Designing a nanobody against Spirosoma thioredoxin

The target is a thioredoxin from Spirosoma, possibly a single domain of the full protein. The binder is a 117-residue nanobody, numbered sequentially along its chain. All structures and binding effects described here are predicted by computation, and none is measured.

Target sequence: MVTKLNYSKERKQEVLLPVLLCFMPVDAHQHLMVNNLMEQLQPKITGRIQVLKIEEIVHPGVAQSFSVNQLPCFVLVWQGIELWRQVGFPTGNLLELLEDCLAKTN

Starting nanobody: QVQLQESGGGLVQAGGSLRLSCAASGSIDGMFFAGWYRQAPGKQRELVAVIIGDFTNYADSVKGRFTISRDNAKNTVYLQMDSLRPEDTAVYYCNAIPEDNLGGPYWGQGTQVTVSS

Backbone model:
């Protein structure tokens, strides 16, 4: 159970998890590649970072509202703030990038 | 299952305010993603605002005038619309995705907002 909705009734800021927004590509091959990347990442971030995949068919206009012009794109948000983004496939260790970013955000 | 019902629409003069509500019924354990869309006659449906966890984002056309918020205890998402303009006239739809990201998106049936000059 994610702790987000069960205690966030306008109070103390009991902290919600950071969210990694994954703006999915339309191309089927690239879509599979991003899914595979996320499946490898998921066990290492369970309980620490929540992943939300954004597909244009399912969530029309959301990518545009984040000024995402090229897919895939990865955006980390936490406590109402965008902390980091990566346009295109990650180069290097995505887990380390996310962890470094969150460690610098106190 | 999950059903969404919008309310709060109506007729208002330019410069006025309305607050839309989107209540989820059924057994839903969190609306992790929720959004408001609108569709004017003859136009495509467009995103107005989205809330994801505590993060909110807005279409440029409404930024600074509209506010999306969520009440977890009531399983309801709101759109506070201030400084309304005639071009905000549209049917407003809410959209939500449960926490598990597998169901949906669920859409409401819409509520009409009409802004007179």
């Amino acid at each position: 159970m994610v702790t987000k909705l069960n205690y966030s009734k306008e109070r103390k800021q009991e902290v919600l998890l950071p969210v990694l927004l994954c703006f999915m590509p339309v191309d089927a091959h690239q879509h599979l590649m991003v899914n595979n990347l996320m499946e490898q990442l998921q066990p290492k971030i369970t309980g620490r970072i929540q992943v939300l995949k954004i597909e244009e068919i399912v969530h029309p206009g959301v990518a545009q509202s984040f000024s995402v012009n090229q897919l895939p794109c990865f955006v980390l948000v936490w406590q109402g703030i965008e902390l980091w983004r990566q346009v295109g496939f990650p180069t290097g260790n995505l887990l380390e990038l996310l962890e470094d970013c969150l460690a610098k955000t106190n | 299952q999950v059903q969404l019902q919008e309310s709060g629409g109506g007729l208002v003069q330019a410069g006025g305010s309305l607050r839309l509500s989107c209540a989820a019924s059924g057994s839903i354990d969190g609306m992790f993603f929720a959004g408001w869309y609108r569709q004017a006659p003859g136009k495509q449906r467009e995103l107005v605002a989205v809330i994801i966890g505590d993060f909110t984002n807005y279409a440029d056309s409404v930024k600074g005038r509209f506010t999306i918020s969520r009440d977890n205890a009531k399983n309801t998402v709101y759109l506070q619309m201030d400084s309304l303009r005639p071009e905000d006239t549209a049917v407003y739809y809410c959209n939500a995705i449960p926490e598990d990201n597998l169901g949906g998106p669920y859409w409401g049936q819409g509520t009409q907002v009409t802004v007179s000059s």

The site combines a hydrophobic strand surface (target V19, L21, L52 and V77) with a helix bearing target V62, S65 and F66, bordered by loops. At the outset, the nanobody covers it with F32 and F33 from CDR1 and I52, F55 and N57 from CDR2. Framework residues Y37 and L47, with I97 and P105 from CDR3, lie along target residues 58 to 62. Below, residues belong to the nanobody unless assigned to the target. Each variant is built on the current lead, initially the starting nanobody, and compared with it.

1. Predicted binding under G30->S + E99->R is improved. In CDR3, E99 only grazes target V2 and Q50, whereas R99 hydrogen-bonds to target Q50 through its backbone. Position 30, in CDR1, makes no steady contact either way, while I52 loses target L52 and N57 loses target F66. The new bond may anchor CDR3, but neither mutation is tested alone. This variant becomes the current lead.

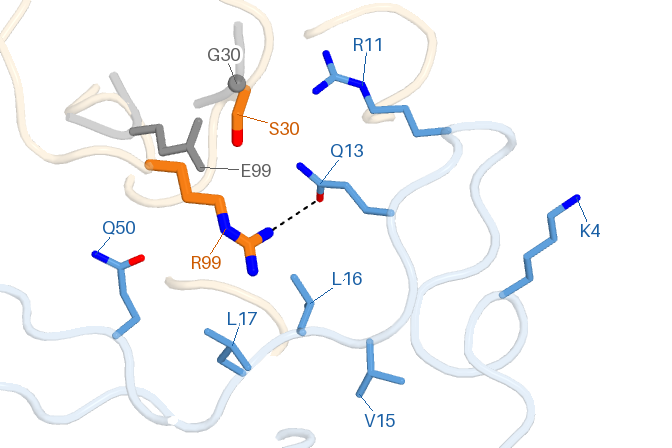
G30->S + E99->R near target R11, L16 and Q50, with old side chains gray, new ones orange and target residues blue. These views use one predicted model apiece and draw its polar contacts as dashes; the text follows the consensus of the predictions, so the two can differ.

2. Predicted affinity following D29->S decreases. Neither aspartate nor serine at this CDR1 position holds a steady contact, so the contacts do not explain the loss. The lead is unchanged.

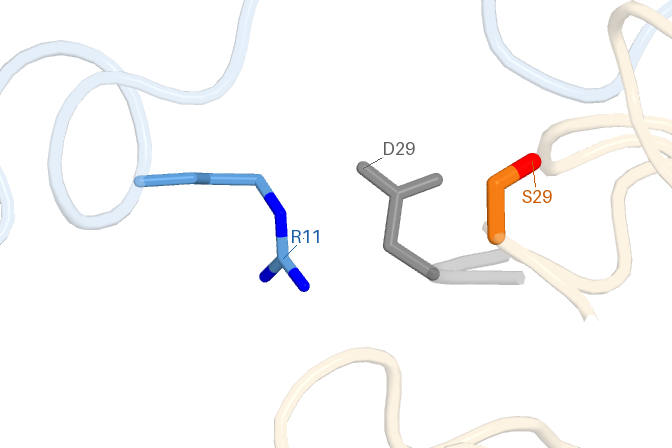
D29->S, with target R11.

3. The I28->D + D29->S variant is predicted to reduce binding. It moves a negative charge one place along CDR1, but neither position steadily engages the target before or after. The result resembles that of D29->S alone, and the pair is dropped.

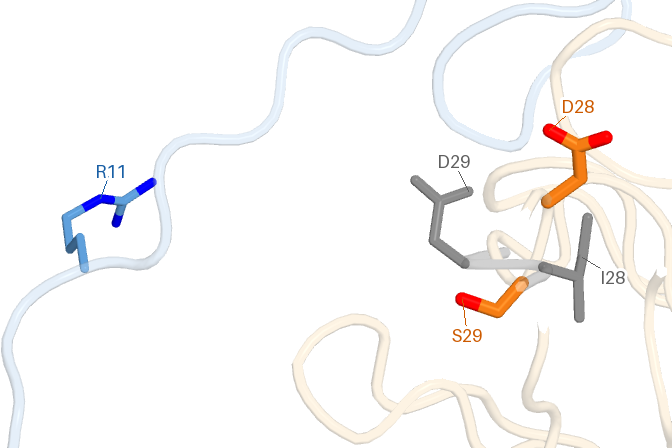
I28->D + D29->S, with target R11.

4. Given F32->L + F55->M, the model expects improved binding. L32 keeps the phenylalanine's contacts with target V19 and L52. M55 still lies against target F66, V77, G80 and I81, though not E82. Elsewhere, I52 regains target L52, N57 regains target F66, and Y37 reaches target H59. Replacing rigid rings with aliphatic chains may let the surfaces settle together, although the two effects cannot be separated. Both mutations enter the current lead.

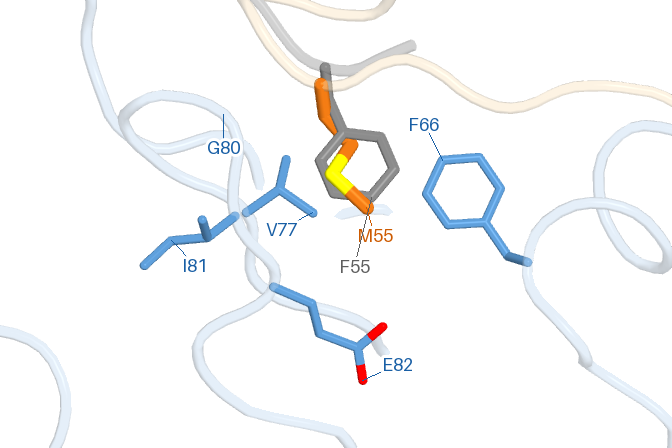
F55->M among target F66, V77, G80, I81 and E82.

5. Modelled binding under N57->K is improved. In CDR2, lysine gives up the asparagine's hydrogen bond to the backbone of target S65 but still rests on target S65 and F66. Its long hydrocarbon stem may suit this helix surface, though no new contact accounts for the gain. K57 is carried forward.

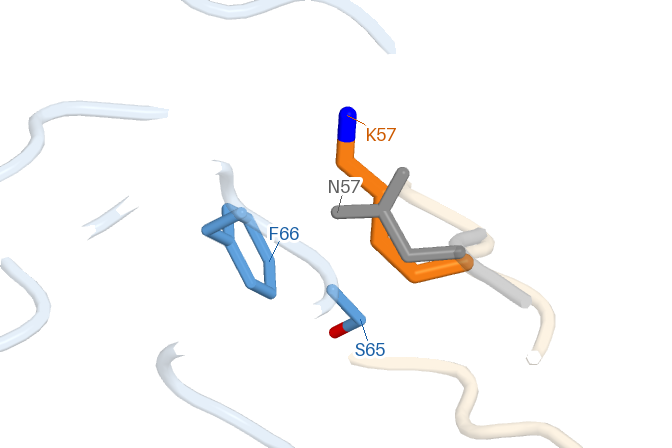
N57->K beside target S65 and F66.

6. Computed affinity following K57->Q + I97->M decreases. Q57 still meets target S65 and F66, and M97 still meets target L52 and H59. The losses lie elsewhere: M55 no longer touches target E82, as it does in the current lead, and the R99 backbone bond to target Q50 disappears. Either mutation might disturb the wider fit, and neither is kept.

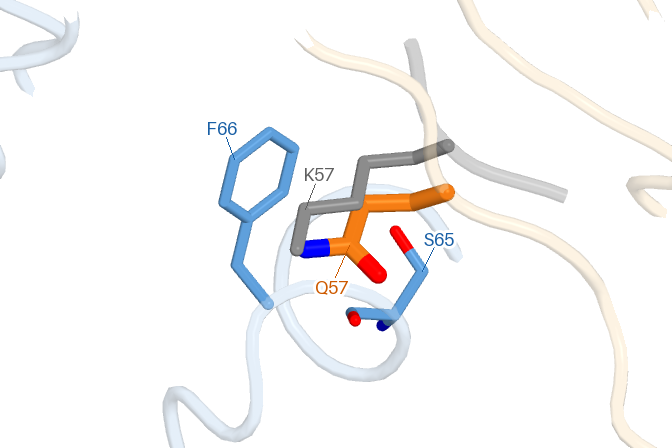
K57->Q beside target S65 and F66.

7. The I52->T + D54->L variant reduces predicted binding. I52 spans target L21, L52 and F66, whereas the smaller, more polar threonine reaches only target L21. Position 54 stays against target Q79, and D29 gains contact with target R11. Poorer filling of the hydrophobic patch is a plausible cause, though D54->L may contribute. The lead stands.

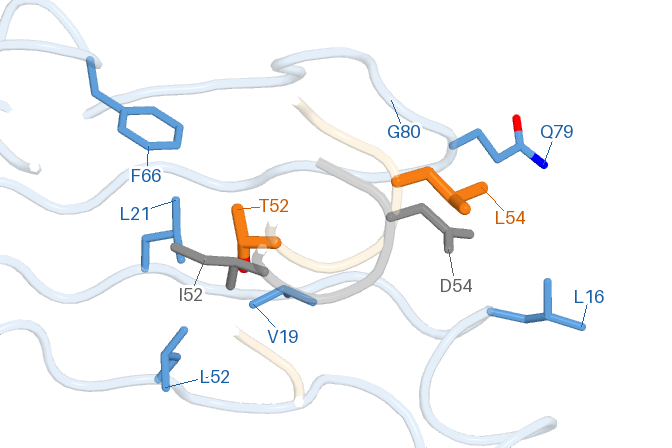
I52->T + D54->L, with target L21, L52, F66 and Q79.

8. Given F33->E + I97->N, the model expects diminished binding. F33 covers target L52, I54, H59 and V62, of which glutamate retains only L52. N97 exchanges packing against target L52 and H59 for a hydrogen bond to that histidine. The bond probably cannot repay the cost of placing charged and polar groups on a largely nonpolar surface. The pair is discarded.

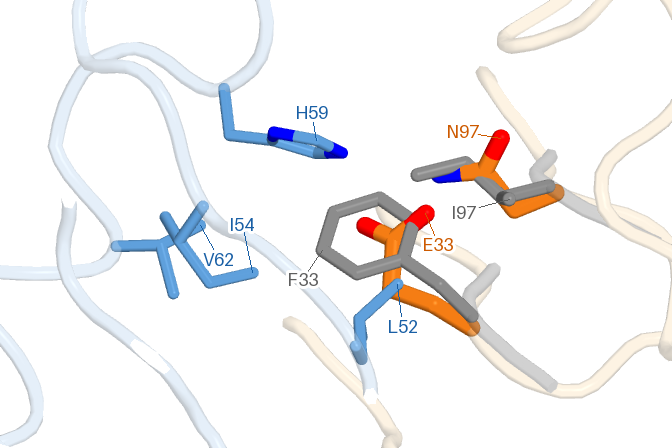
F33->E + I97->N facing target L52, I54, H59 and V62.

9. Predicted binding under L32->Y + G53->R is severely impaired. L32 sits against target V19, Q50 and L52, but tyrosine merely brushes Q50. Where G53 hardly reaches target L16, arginine contacts target V15 and V19 and hydrogen-bonds to target Q50 and the backbone of target V15 and L17. The pose shifts, however, pulling I52 off target L52 and M55 off target I81 and E82. The added bulk seems to buy new bonds at the expense of existing packing. The lead is retained.

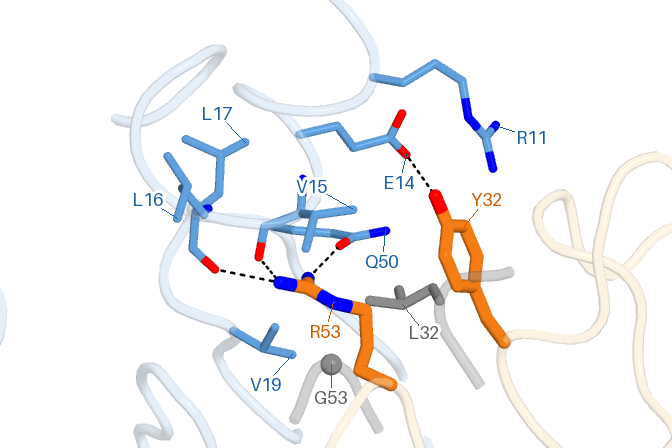
L32->Y + G53->R, with target V15, L17, V19 and Q50.

10. Predicted affinity following I28->D is maintained. Neither side chain makes a steady target contact, which may explain why so large a chemical change is tolerated. The current lead keeps I28.

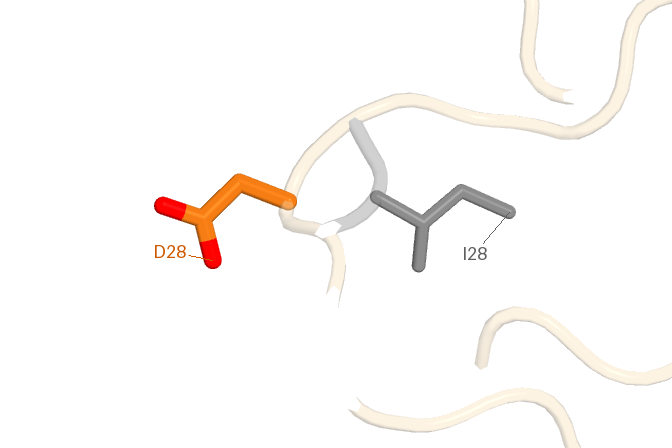
I28->D, with the old binder laid onto the new pose and no target residue close enough to draw.

11. The F33->W + I97->V variant is predicted to reduce binding sharply. Tryptophan meets the same residues as phenylalanine, target L52, I54, H59 and V62, but the shorter V97 scarcely reaches target L52 and H59. I52 also loses target L52, while N101 gains a hydrogen bond to the backbone of target V51. A larger ring beside a smaller neighbor may fit this surface poorly, though the blame cannot be divided. Neither mutation is adopted.

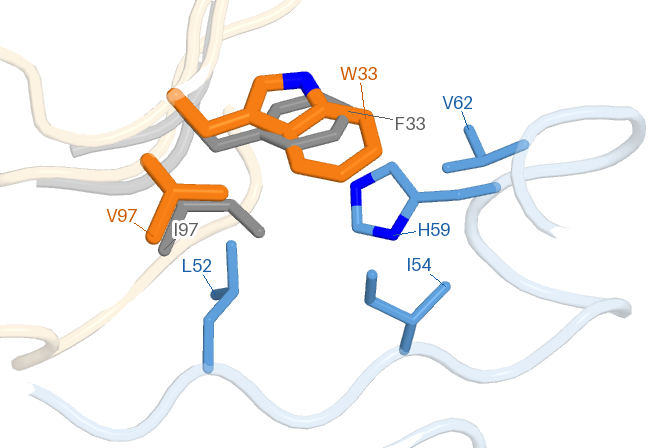
F33->W + I97->V against target L52, I54, H59 and V62.

12. Given L32->S + K57->Y, the model expects greatly diminished binding. It cannot place this variant on the target with confidence, so no new contacts can be described. Serine removes the leucine that covers target V19, Q50 and L52, and tyrosine puts a rigid ring where lysine meets target S65 and F66. Either could be responsible, and the lead is unchanged.

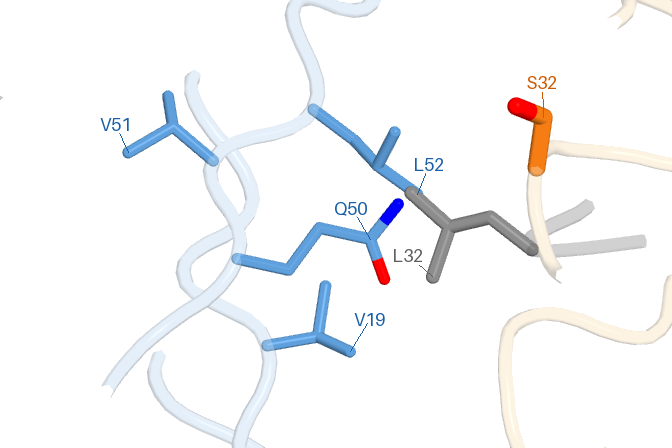
L32->S, with target V19, Q50, V51 and L52.

13. Modelled binding under V50->I is impaired. In CDR2, V50 lightly touches target V62 and S65, while isoleucine presses against target V62 and F66, and I52 gains target V19. The extra methyl group may crowd the helix, but the contacts themselves show no defect. More contact need not mean better predicted binding, and V50 stays.

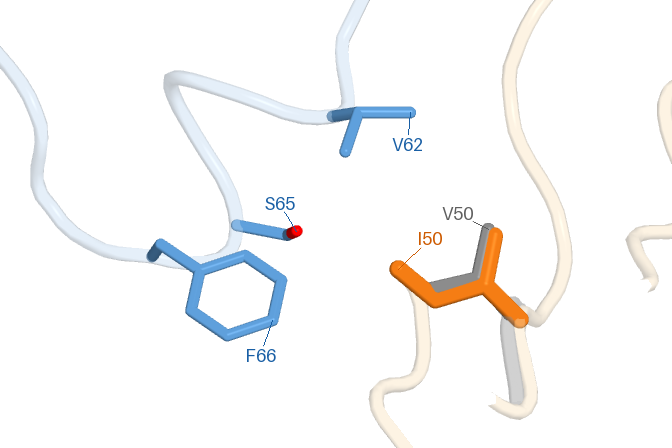
V50->I beside target V62, S65 and F66.

14. Computed affinity following D29->S + G53->S increases. In place of glycine's slight contact with target L16, S53 packs against target V19 and forms a backbone-to-backbone hydrogen bond with target G80. S29, where aspartate had no steady partner, just grazes target E14. Since D29->S alone was unfavorable in an earlier lead, S53 is the likelier source of the gain, although it is not tested separately. Both mutations join the current lead.

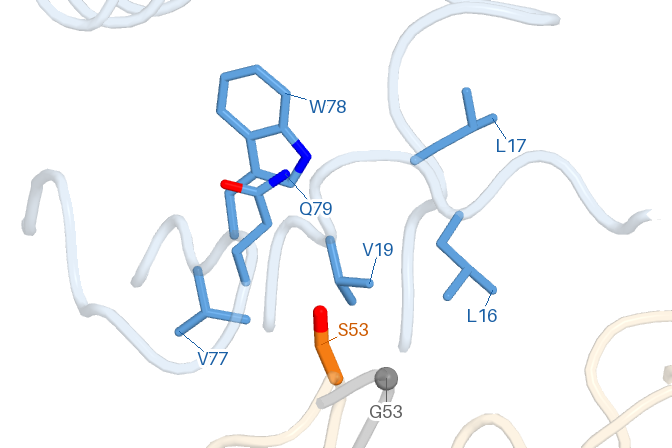
G53->S near target L16, V19, V77 and Q79.

15. The I52->N + I97->L variant greatly reduces predicted binding. N52 hydrogen-bonds to the side chain and backbone of target S65 and keeps target F66, but loses target L21. L97 packs against target L52, which I97 touches only lightly in this lead, and the nanobody takes a different pose. As with threonine, a polar residue at 52 may serve the hydrophobic patch poorly, though the change at 97 clouds that reading. The lead stands.

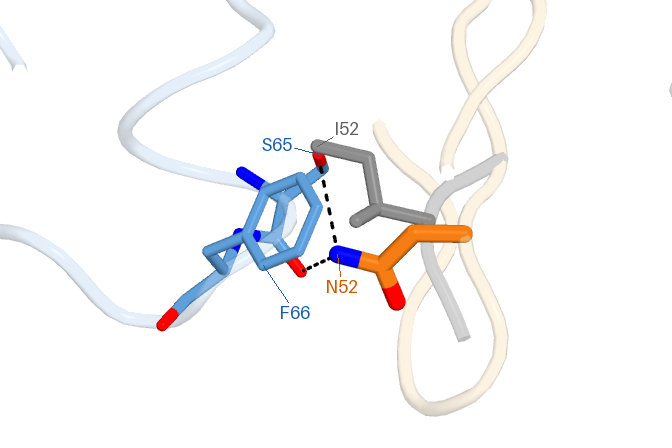
I52->N beside target S65 and F66, with the old binder laid onto the new pose.

16. Given I28->D in this lead, the model expects essentially unaltered binding. I28 now brushes target R11 and E14, and aspartate makes no steady contact. Such glancing contacts apparently contribute little, and the mutation is not kept.

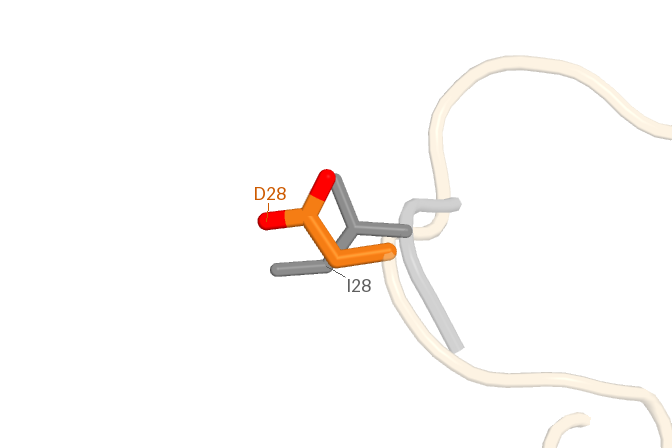
I28->D, with no target residue close enough to draw.

17. Predicted binding under D100->S + G103->D is preserved. The pair relocates a negative charge within CDR3, between positions that have no steady target contact in either form. The lead is unchanged.

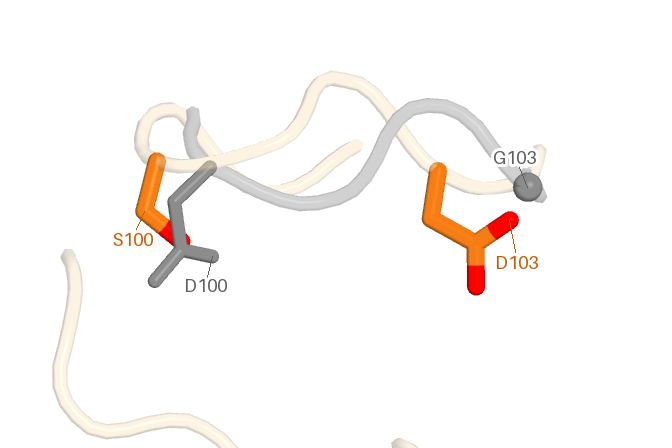
D100->S + G103->D, with no target residue close enough to draw.

The best design overall is variant 14, which carries D29->S + G30->S + F32->L + G53->S + F55->M + N57->K + E99->R. It is predicted to bind far better than the starting nanobody, and its interface is modelled with confidence.

Final nanobody: QVQLQESGGGLVQAGGSLRLSCAASGSISSMLFAGWYRQAPGKQRELVAVIISDMTKYADSVKGRFTISRDNAKNTVYLQMDSLRPEDTAVYYCNAIPRDNLGGPYWGQGTQVTVSS

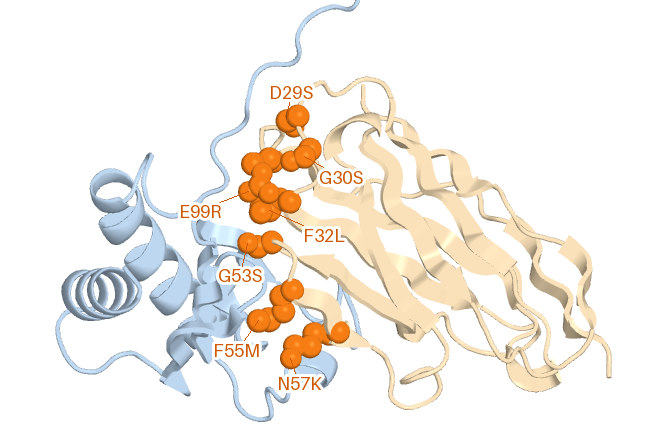
The whole final complex, with the target pale blue, the nanobody pale orange and side chains that differ from the start as orange spheres.

The predictions favor a closely fitted hydrophobic center on this target. That means leucine at 32 over target V19 and L52, phenylalanine at 33 across target L52, I54, H59 and V62, isoleucine at 52 against target L21 and F66, and methionine at 55 between target F66, V77 and I81. They also favor valine at 50, isoleucine at 97 and lysine at 57, the last lying along target S65 and F66. Y37, L47 and P105, never varied, cover target residues 58 to 62.

Around this center, the favored design has a small serine at 53 and hydrogen bonds from S30 to target E14, Y37 to target P60, S53 to target G80, N95 to target H59 and R99 to target Q50. Positions 28, 100 and 103 appear tolerant. Although most of the evidence comes from paired mutations, the predictions argue against polar replacements at 32, 33, 52 and 97, extra bulk at 33 and 50, a large residue at 53, and hydrogen bonds gained at the cost of hydrophobic packing.